The target is a HEAT repeat domain-containing protein from Enterobacterales.

Target sequence: MSTTAISRLVDLTRDTNNDVKTAAIYALGESGYKTTATISRLTDLTRDINNDVKIAAIKALGRILRPDTATH

Starting antibody Fv, with heavy and light chains each numbered sequentially: VH: EVQLVESGAEVKKPGSSVKVSCKASGYTFNRYDMHWVRQAPGQGLEWMGGIITIIGRAYYAQKFQGRVTITADESTSTAYMELSSLRSEDTAVYYCARGDSDFAFNMAVWGQGTTVTVSS VL: QSALTQPASVSGSLGQSVTISCTGTSSFDIGDNLVSWYQQHPGKAPNLMIYEDKRASGVSNRFSGSKSGNTASLTISGLQAEDEADYYCSSVTESGSAVFGGGTKLTVL

A model of the two together, with the target as the first chain:
């Protein structure tokens, strides 16, 4: 996944629409792109008041932290 | 105020090592990657490597793999870069630079630079 | 050798516009990778100006960035004396390595 796409996904995790947020969160987890920015953003989202967003963030954080299980 | 303060200038002999520190203040240390960038006299910027502070994992430019070690200590909010087997071409200003929250490689905050001179 | 090619120097007159290019090489294709621009005055640390099409906090709207194909461009309009500096582009490989261009010295006439 391109670095422009990663940056765009991080922006979309701030969208006011919870469906858009959830999709961006899931995509970041699947990307496996580990930086302090992506990991800390997902960690913050595990505290979201919306349960679907919170659950997506928990799953994405688990996915992104797996060693060598990402698409790279 | 967000600040990165680097350790003082160093004069080193060829074959030795140097360790530069970068003390962060004004923000939560483990929320941003830290990068190291050097600049030889009259030359351009050269990225050396960085560290994913939240998990403590360093990553390096291929040119420096094997000679550079990047570490961080959250308890003191300090990052370190150690360069070994110094040569005269390692004479440069060494900067630490903090990423931002949108993308780790947007180096938004810079230290003042540490001059390292390698001479016999 | 930088993986990103910039002209060594560009010049422009006060109040005019100038464009600084940053082109990928055979060893690095900019493609869809993020491009950032830094300004450096003599004796000072670099300062982040642009990342993709966004300005860093506090950066004048006289600065804008664009990308087409394998070339990114920094455009500075309404040139002022303080814009005289070195400018570096930077990009990041998909494997997570940063690269800098060789730098461009901007002279304001």
């Amino acid at each position: 996944m391109s670095t422009t796409a990663i940056s765009r996904l991080v922006d979309l995790t701030r969208d006011t629409n919870n469906d858009v947020k959830t999709a961006a969160i899931y995509a970041l987890g699947e990307s496996g792109y580990k930086t302090t920015a992506t990991i800390s953003r997902l960690t913050d989202l595990t505290r979201d008041i919306n349960n679907d967003v919170k659950i997506a963030a928990i799953k994405a954080l688990g996915r992104i932290l797996r060693p060598d299980t990402a698409t790279h | 105020e967000v600040q990165l303060v680097e350790s003082g200038a160093e004069v080193k002999k060829p074959g030795s090592s140097v360790k530069v520190s970068c003390k962060a203040s004004g923000y939560t240390f483990n929320r941003y990657d830290m990068h190291w960038v050097r600049q030889a006299p009259g030359q351009g910027l050269e990225w050396m490597g960085g560290i994913i502070t939240i998990i403590g994992r360093a990553y390096y430019a291929q040119k420096f793999q094997g000679r550079v070690t990047i570490t961080a200590d959250e308890s003191t909010s300090t990052a370190y870069m150690e360069l070994s087997s110094l040569r005269s071409e390692d004479t440069a200003v060494y900067y630490c630079a903090r990423g931002d929250s949108d993308f780790a490689f947007n180096m938004a905050v810079w230290g003042q630079g540490t001059t390292v001179t390698v001479s016999s | 050798q930088s993986a990103l090619t910039q002209p060594a120097s560009v010049s422009g007159s006060l109040g005019q516009s100038v464009t600084i290019s940053c082109t990928g090489t055979s060893s690095f294709d900019i493609g869809d990778n993020l491009v950032s621009w830094y300004q450096q005055h003599p004796g000072k640390a670099p300062n982040l100006m642009i990342y993709e099409d966004k300005r860093a906090s506090g950066v004048s709207n006289r600065f804008s960035g664009s990308k087409s194909g394998n070339t990114a461009s920094l455009t500075i309009s309404g040139l002022q004396a303080e814009d005289e500096a070195d400018y570096y582009c930077s990009s990041v490989t998909e494997s997570g390595s940063a690269v800098f261009g060789g730098g461009t010295k901007l002279t304001v006439l």

Every structure and every change in binding described here is computed, and none is measured.

Heavy Arg57, in CDR-H2, sits close to target Lys34. We are deciding which designs to keep, so should the heavy R57Q variant bind worse than the starting design, our baseline?

Prediction: No, it should bind better, and it becomes the baseline. Gln57 only grazes the lysine, so the likely benefit is relief from repulsion between two positive charges.

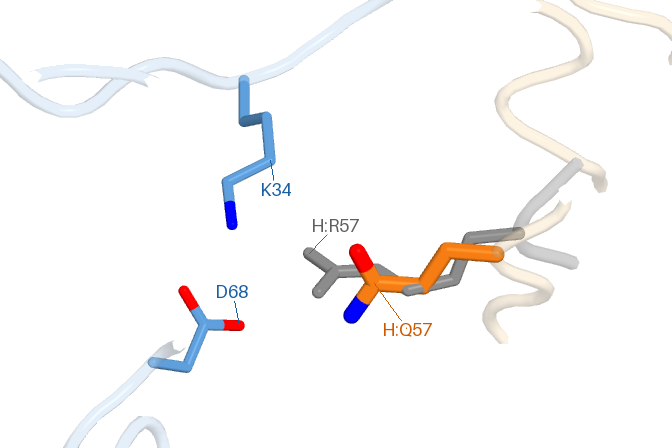
Heavy R57Q with target Lys34 and Asp68, showing the old side chain in gray, the new one in orange and target residues in blue. Here and below, any dashes link polar atoms that lie close in one sampled model; the description keeps to bonds found in a majority of the models.

Light Glu94, in CDR-L3, rests against target Ser2. Is the light E94D variant worse at binding than the baseline?

Prediction: No, it is about equivalent, and Glu94 stays. The shorter aspartate leaves Ser2 and just brushes target Met1, suggesting that the original contact contributes little.

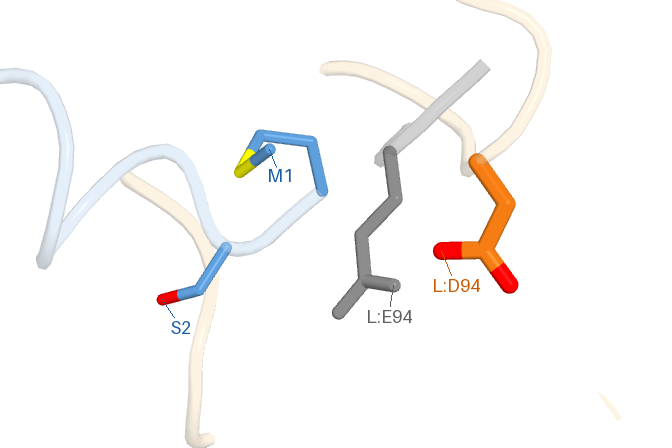
Light E94D with target Met1 and Ser2.

Heavy Ile52 lies against target Lys34, Thr35 and Thr36, while heavy Gln57 grazes Lys34. Does the heavy I52W/Q57T variant gain or lose affinity?

Prediction: It loses a great deal and is dropped. The complex cannot be modelled reliably, so contacts offer no explanation. Tryptophan may be too bulky beside this target loop, but neither substitution is tested alone.

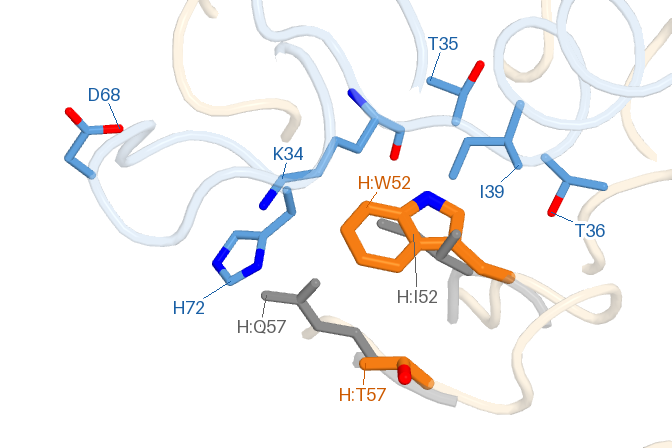
Heavy I52W/Q57T with target residues including Lys34, Thr35, Thr36 and Ile39.

Return to heavy Gln57 and its glancing contact with target Lys34. Should the heavy Q57Y variant bind worse than the baseline?

Prediction: Yes, worse, so we keep glutamine. Tyr57 finds no stable partner, and heavy Ile55 loses its contact with Lys34. Being uncharged is apparently not enough here, and a large ring may unsettle its neighbours.

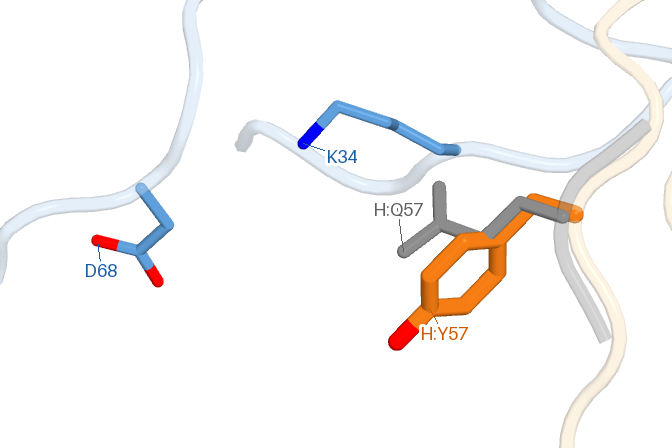
Heavy Q57Y with target Lys34 and Asp68.

Heavy Ile54, also in CDR-H2, nestles against Thr36 and Ile39 on a target helix. Is the heavy I54S variant a worse binder than the baseline?

Prediction: Yes, it is worse, and Ile54 stays. Serine scarcely reaches either residue, and heavy Thr53 loses a hydrogen bond to Thr36. A small polar side chain probably leaves this partly hydrophobic patch uncovered.

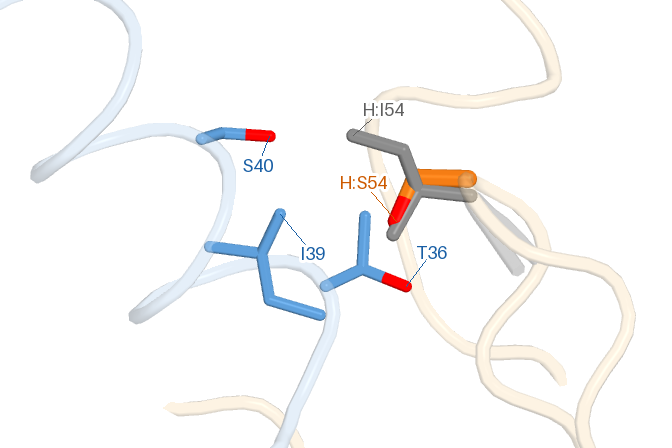
Heavy I54S with target Thr36, Ile39 and Ser40.

Heavy Phe103, in CDR-H3, contacts target Thr3 and Tyr33. Light Leu34, in CDR-L1, covers target Thr3, Thr4 and Ser7, and its backbone hydrogen-bonds to Thr3. Does heavy F103L/light L34P gain or lose affinity?

Prediction: It loses heavily, and neither substitution is kept. Leu103 now meets target Ser7. Pro34 touches only Thr3, without the hydrogen bond, and light Asp32 and Asn33 also lose bonds. Proline has no backbone NH to donate, making it a plausible culprit, though the pair cannot be separated here.

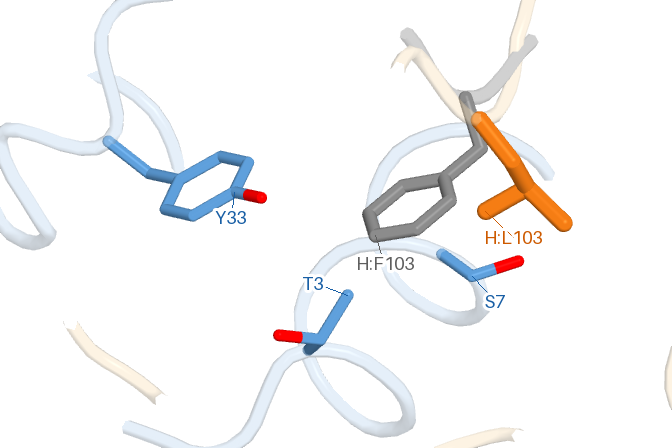
Heavy F103L with target Thr3, Ser7 and Tyr33.

Light Asp32 hydrogen-bonds through its backbone to target Ser2 and Thr4. Would you expect the light D32S variant to bind worse than the baseline?

Prediction: No, about the same, so Asp32 remains. Serine preserves those bonds and adds one between its backbone and that of target Thr3. The main chain makes these contacts, which probably explains the tolerance.

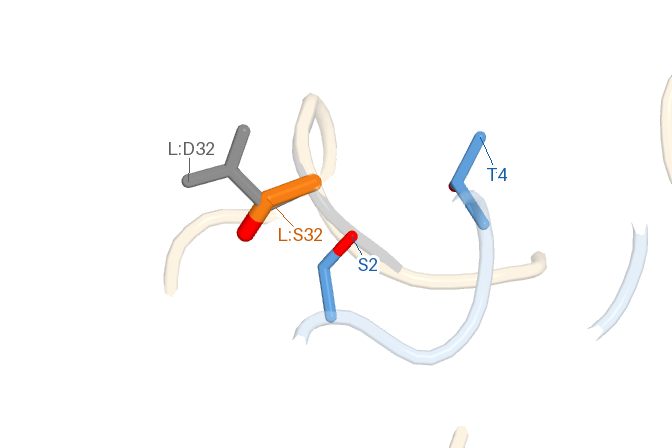
Light D32S with target Ser2 and Thr4.

Heavy Phe103 still leans on target Thr3 and Tyr33. Is the heavy F103T variant worse at binding than the baseline?

Prediction: No, it is better, and we carry it forward. Thr103 sits against target Ser7 and bonds through its backbone to Tyr33. Heavy Asp102 now reaches target Val10, while light Asp32 and Val92 gain backbone bonds to Thr3, although light Asn33 loses a bond there. The smaller residue may let both chains settle more closely against the target's first helix.

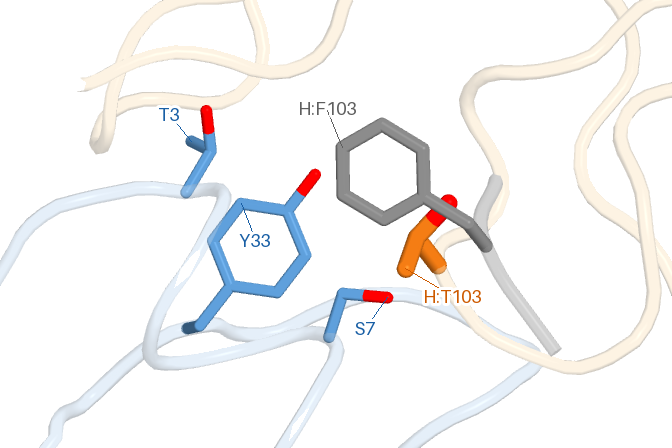
Heavy F103T with target Thr3, Ser7 and Tyr33.

Heavy Tyr32, in CDR-H1, skims target Thr36, and light Gly96, in CDR-L3, skims target Tyr33. Can you tell me whether heavy Y32N/light G96F gains or loses affinity?

Prediction: It loses a lot, and the baseline stands. Asn32 remains marginal, while Phe96 presses on target Thr35. Despite some gains elsewhere, CDR-H3 loses its contacts with target Ser7 and Val10. The new ring may displace the target, or the tyrosine may have supported the binder's own loops.

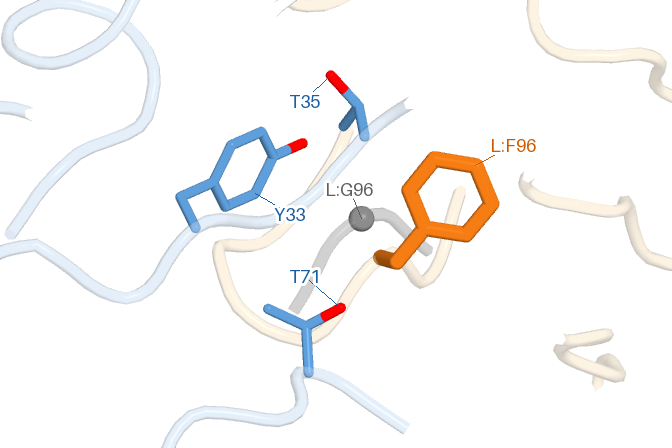
Light G96F with target Tyr33, Thr35 and Thr71.

Heavy Ala104 rests on target Thr35, and light Gly96 still skims target Tyr33. Should heavy A104G/light G96N bind worse than the baseline?

Prediction: No, it should bind better, and both substitutions join the baseline. Gly104 only brushes target Thr35 and Ala37, but Asn96 lies against Tyr33. Heavy Thr103 gains a backbone bond to Thr35, and light Asn33 recovers its bond to the backbone of target Thr3. Glycine may let CDR-H3 adjust while asparagine fills a gap, but the credit belongs to the pair.

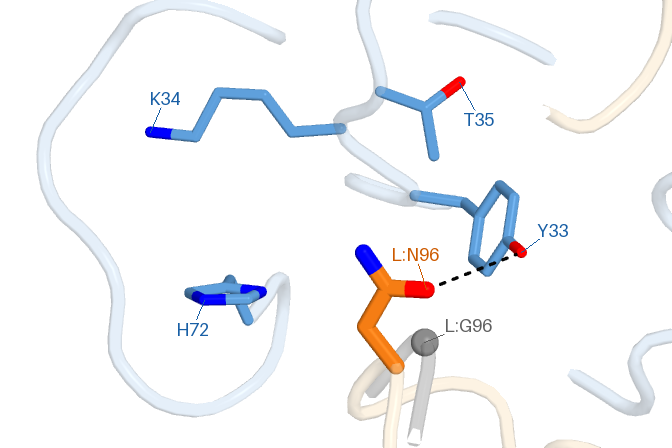
Light G96N with target Tyr33, Lys34, Thr35 and His72.

Light Leu34 spans target Thr3, Thr4 and Ser7, whereas light Ser95 has no consistent target partner. Is light L34P/S95L worse at binding than the baseline?

Prediction: Yes, far worse, and it is discarded. Leu95 finds no partner either. Pro34 again keeps only its packing against Thr3, and hydrogen bonds are lost along CDR-L1. The recurring pattern points toward proline, although it again has a companion substitution.

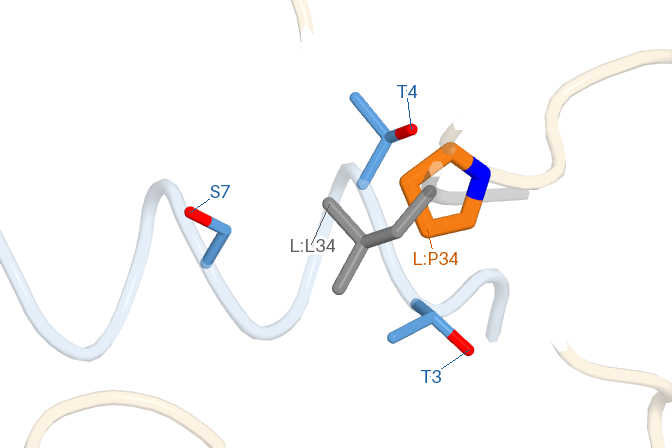
Light L34P with target Thr3, Thr4 and Ser7.

Take the same positions, light Leu34 on the target's first helix and the unengaged light Ser95. Does light L34I/S95D gain or lose affinity?

Prediction: It loses a great deal, so neither is kept. Ile34 retains the backbone bond and the contacts with target Thr3 and Thr4, but misses Ser7. Asp95 stays unengaged, and the heavy chain loses contacts at target Thr35 and Thr36. Either isoleucine's branching near the backbone or the added negative charge could be responsible.

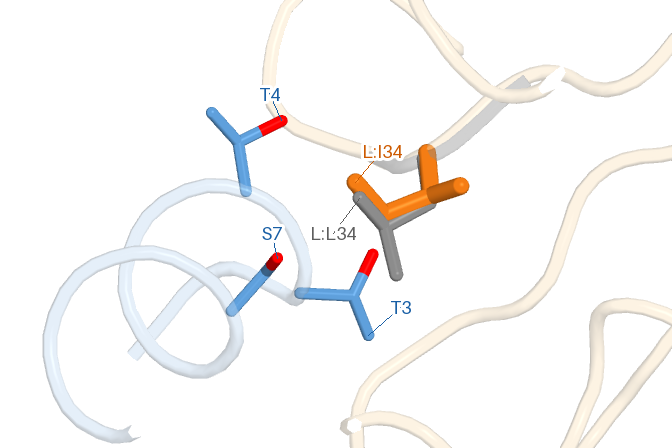
Light L34I with target Thr3, Thr4 and Ser7.

Now change only light Leu34, with its hold on target Thr3, Thr4 and Ser7. Should the light L34R variant bind worse than the baseline?

Prediction: Yes, far worse, and leucine stays. Arginine keeps the Thr3 contacts and even hydrogen-bonds to Ser7, but gives up Thr4, while light Asp32 loses its bond to target Ser2. A new hydrogen bond apparently cannot compensate for putting a long, charged side chain where a compact hydrophobic one fits.

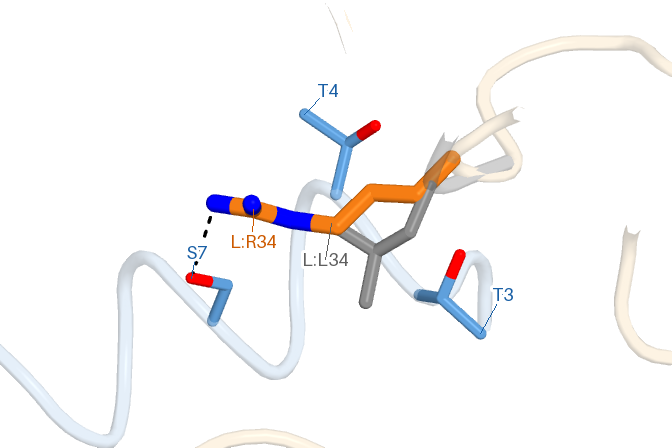
Light L34R with target Thr3, Thr4 and Ser7.

Next door, light Asn33 hydrogen-bonds to both the backbone and the side chain of target Thr3. Is the light N33S variant worse at binding than the baseline?

Prediction: Yes, much worse, so Asn33 is retained. Serine merely brushes target Thr3 and Thr4. Light Leu34 also loses target Ser7, and light Val92 its bond to Thr3. Asparagine's amide can donate and accept through separate atoms, an arrangement the shorter serine probably cannot reproduce.

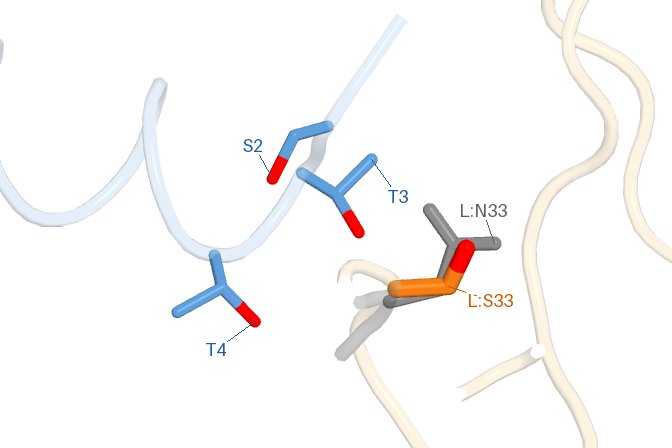
Light N33S with target Ser2, Thr3 and Thr4.

Heavy Arg31, in CDR-H1, forms a salt bridge with target Asp44, while heavy Tyr59 makes no lasting target contact. Does heavy R31T/Y59N gain or lose affinity?

Prediction: It loses affinity and is set aside. Thr31 only grazes target Thr36, and Asn59 stays unengaged. The missing salt bridge is the likeliest cause, although an indirect effect from position 59 is possible.

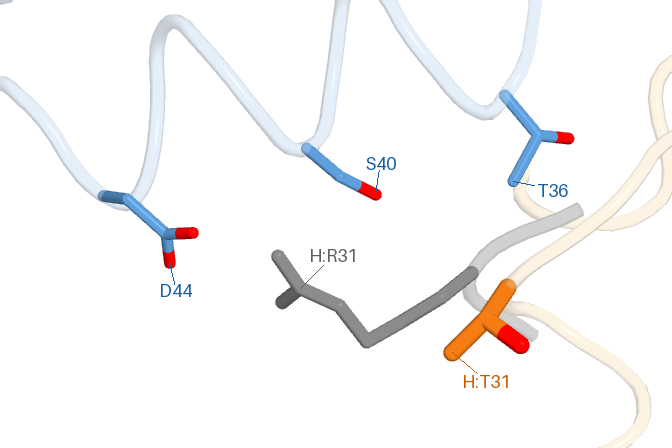
Heavy R31T with target Thr36, Ser40 and Asp44.

Heavy Ile55 lies against target Lys34 and Ile39, and the backbone of light Asp32 bonds to target Ser2 and Thr4. Should heavy I55Y/light D32N bind worse than the baseline?

Prediction: Yes, far worse, and both are dropped. Tyr55 keeps Lys34 but trades Ile39 for target Leu65, bonding to its backbone. Asn32 preserves the backbone bonds and adds contacts. Since light position 32 tolerates serine, suspicion falls on the bulky tyrosine and the lost Ile39 contact, without proof.

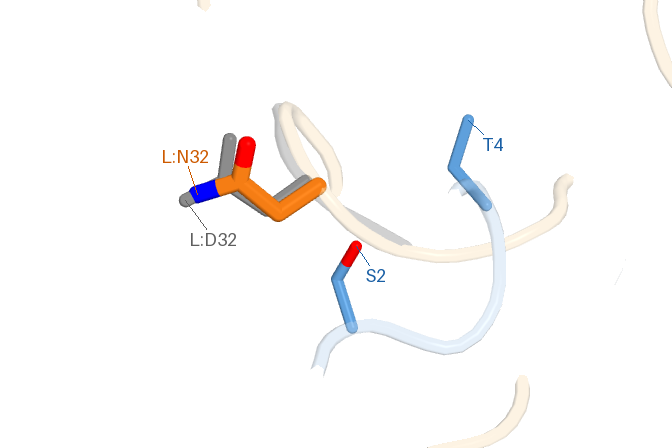
Light D32N with target Ser2 and Thr4.

Heavy Asp33 sits against target Thr35 and Thr36, hydrogen-bonding to the latter's backbone and side chain. Light Ser95 remains unengaged. Is heavy D33I/light S95Q worse at binding than the baseline?

Prediction: Yes, by a wide margin, and the baseline stands. Ile33 makes only a bond from its backbone to Thr36, and Gln95 finds no stable partner. A carboxylate suits the exposed NH and hydroxyl groups at the start of this helix, so its removal probably explains much of the pair's effect.

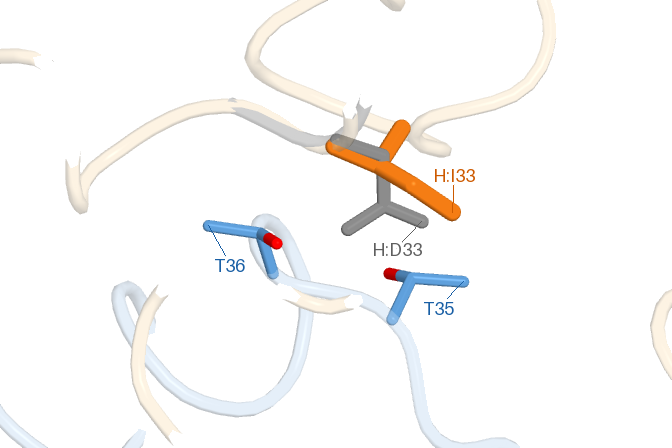
Heavy D33I with target Thr35 and Thr36.

Heavy Phe105, in CDR-H3, hardly reaches target Tyr33. Does the heavy F105L variant gain or lose affinity?

Prediction: It loses affinity, and Phe105 stays. Leucine contacts target Thr3 and Tyr33, and light Lys54 gains a salt bridge to target Asp11. However, heavy Asp102 loses target Val10, heavy Thr103 its bond to Tyr33, and light Leu34 its contact with target Thr4. Phenylalanine may matter chiefly by positioning its neighbours.

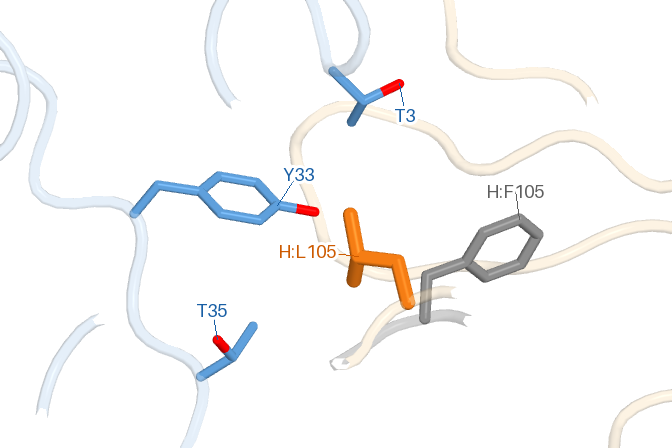
Heavy F105L with target Thr3, Tyr33 and Thr35.

The best design overall carries heavy R57Q/F103T/A104G and light G96N. It is predicted to bind far better than the start, and its interface is modelled with confidence.

Final sequences: VH: EVQLVESGAEVKKPGSSVKVSCKASGYTFNRYDMHWVRQAPGQGLEWMGGIITIIGQAYYAQKFQGRVTITADESTSTAYMELSSLRSEDTAVYYCARGDSDTGFNMAVWGQGTTVTVSS VL: QSALTQPASVSGSLGQSVTISCTGTSSFDIGDNLVSWYQQHPGKAPNLMIYEDKRASGVSNRFSGSKSGNTASLTISGLQAEDEADYYCSSVTESNSAVFGGGTKLTVL

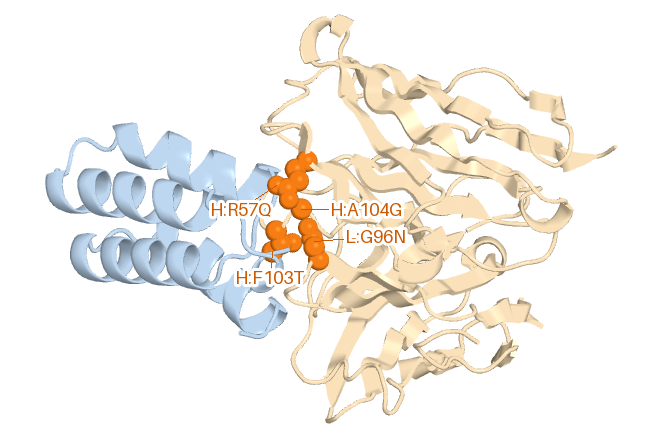
The final complex, with the target in pale blue, the binder in pale orange and side chains that differ from the start as orange spheres.

So what does this target want from a binder? From target Ser2 to Ser7, the predictions favor backbone hydrogen bonds from CDR-L1, an asparagine amide at light 33 and hydrophobic leucine at light 34. Light 32 also accepts serine, and light 94 either acidic residue.

From target Lys34 to Ile39, they favor aliphatic side chains at heavy 52, 54 and 55, with the cleanest evidence at 54, and hydrogen bonds from heavy Asp33 and Thr53 to target Thr36. Neutral glutamine at heavy 57 suits target Lys34, to which it hydrogen-bonds in the final model, while positive heavy Arg31 appears to suit target Asp44. Around target Tyr33, they favor small heavy Thr103, the pairing of heavy Gly104 with light Asn96, and a retained ring at heavy 105.

The predictions argue against arginine or tyrosine at heavy 57, arginine at light 34, and shortening heavy 54 or light 33 to serine. Less certainly, because these come paired with other substitutions, they disfavor proline or isoleucine at light 34 and large rings at heavy 52, heavy 55 or light 96.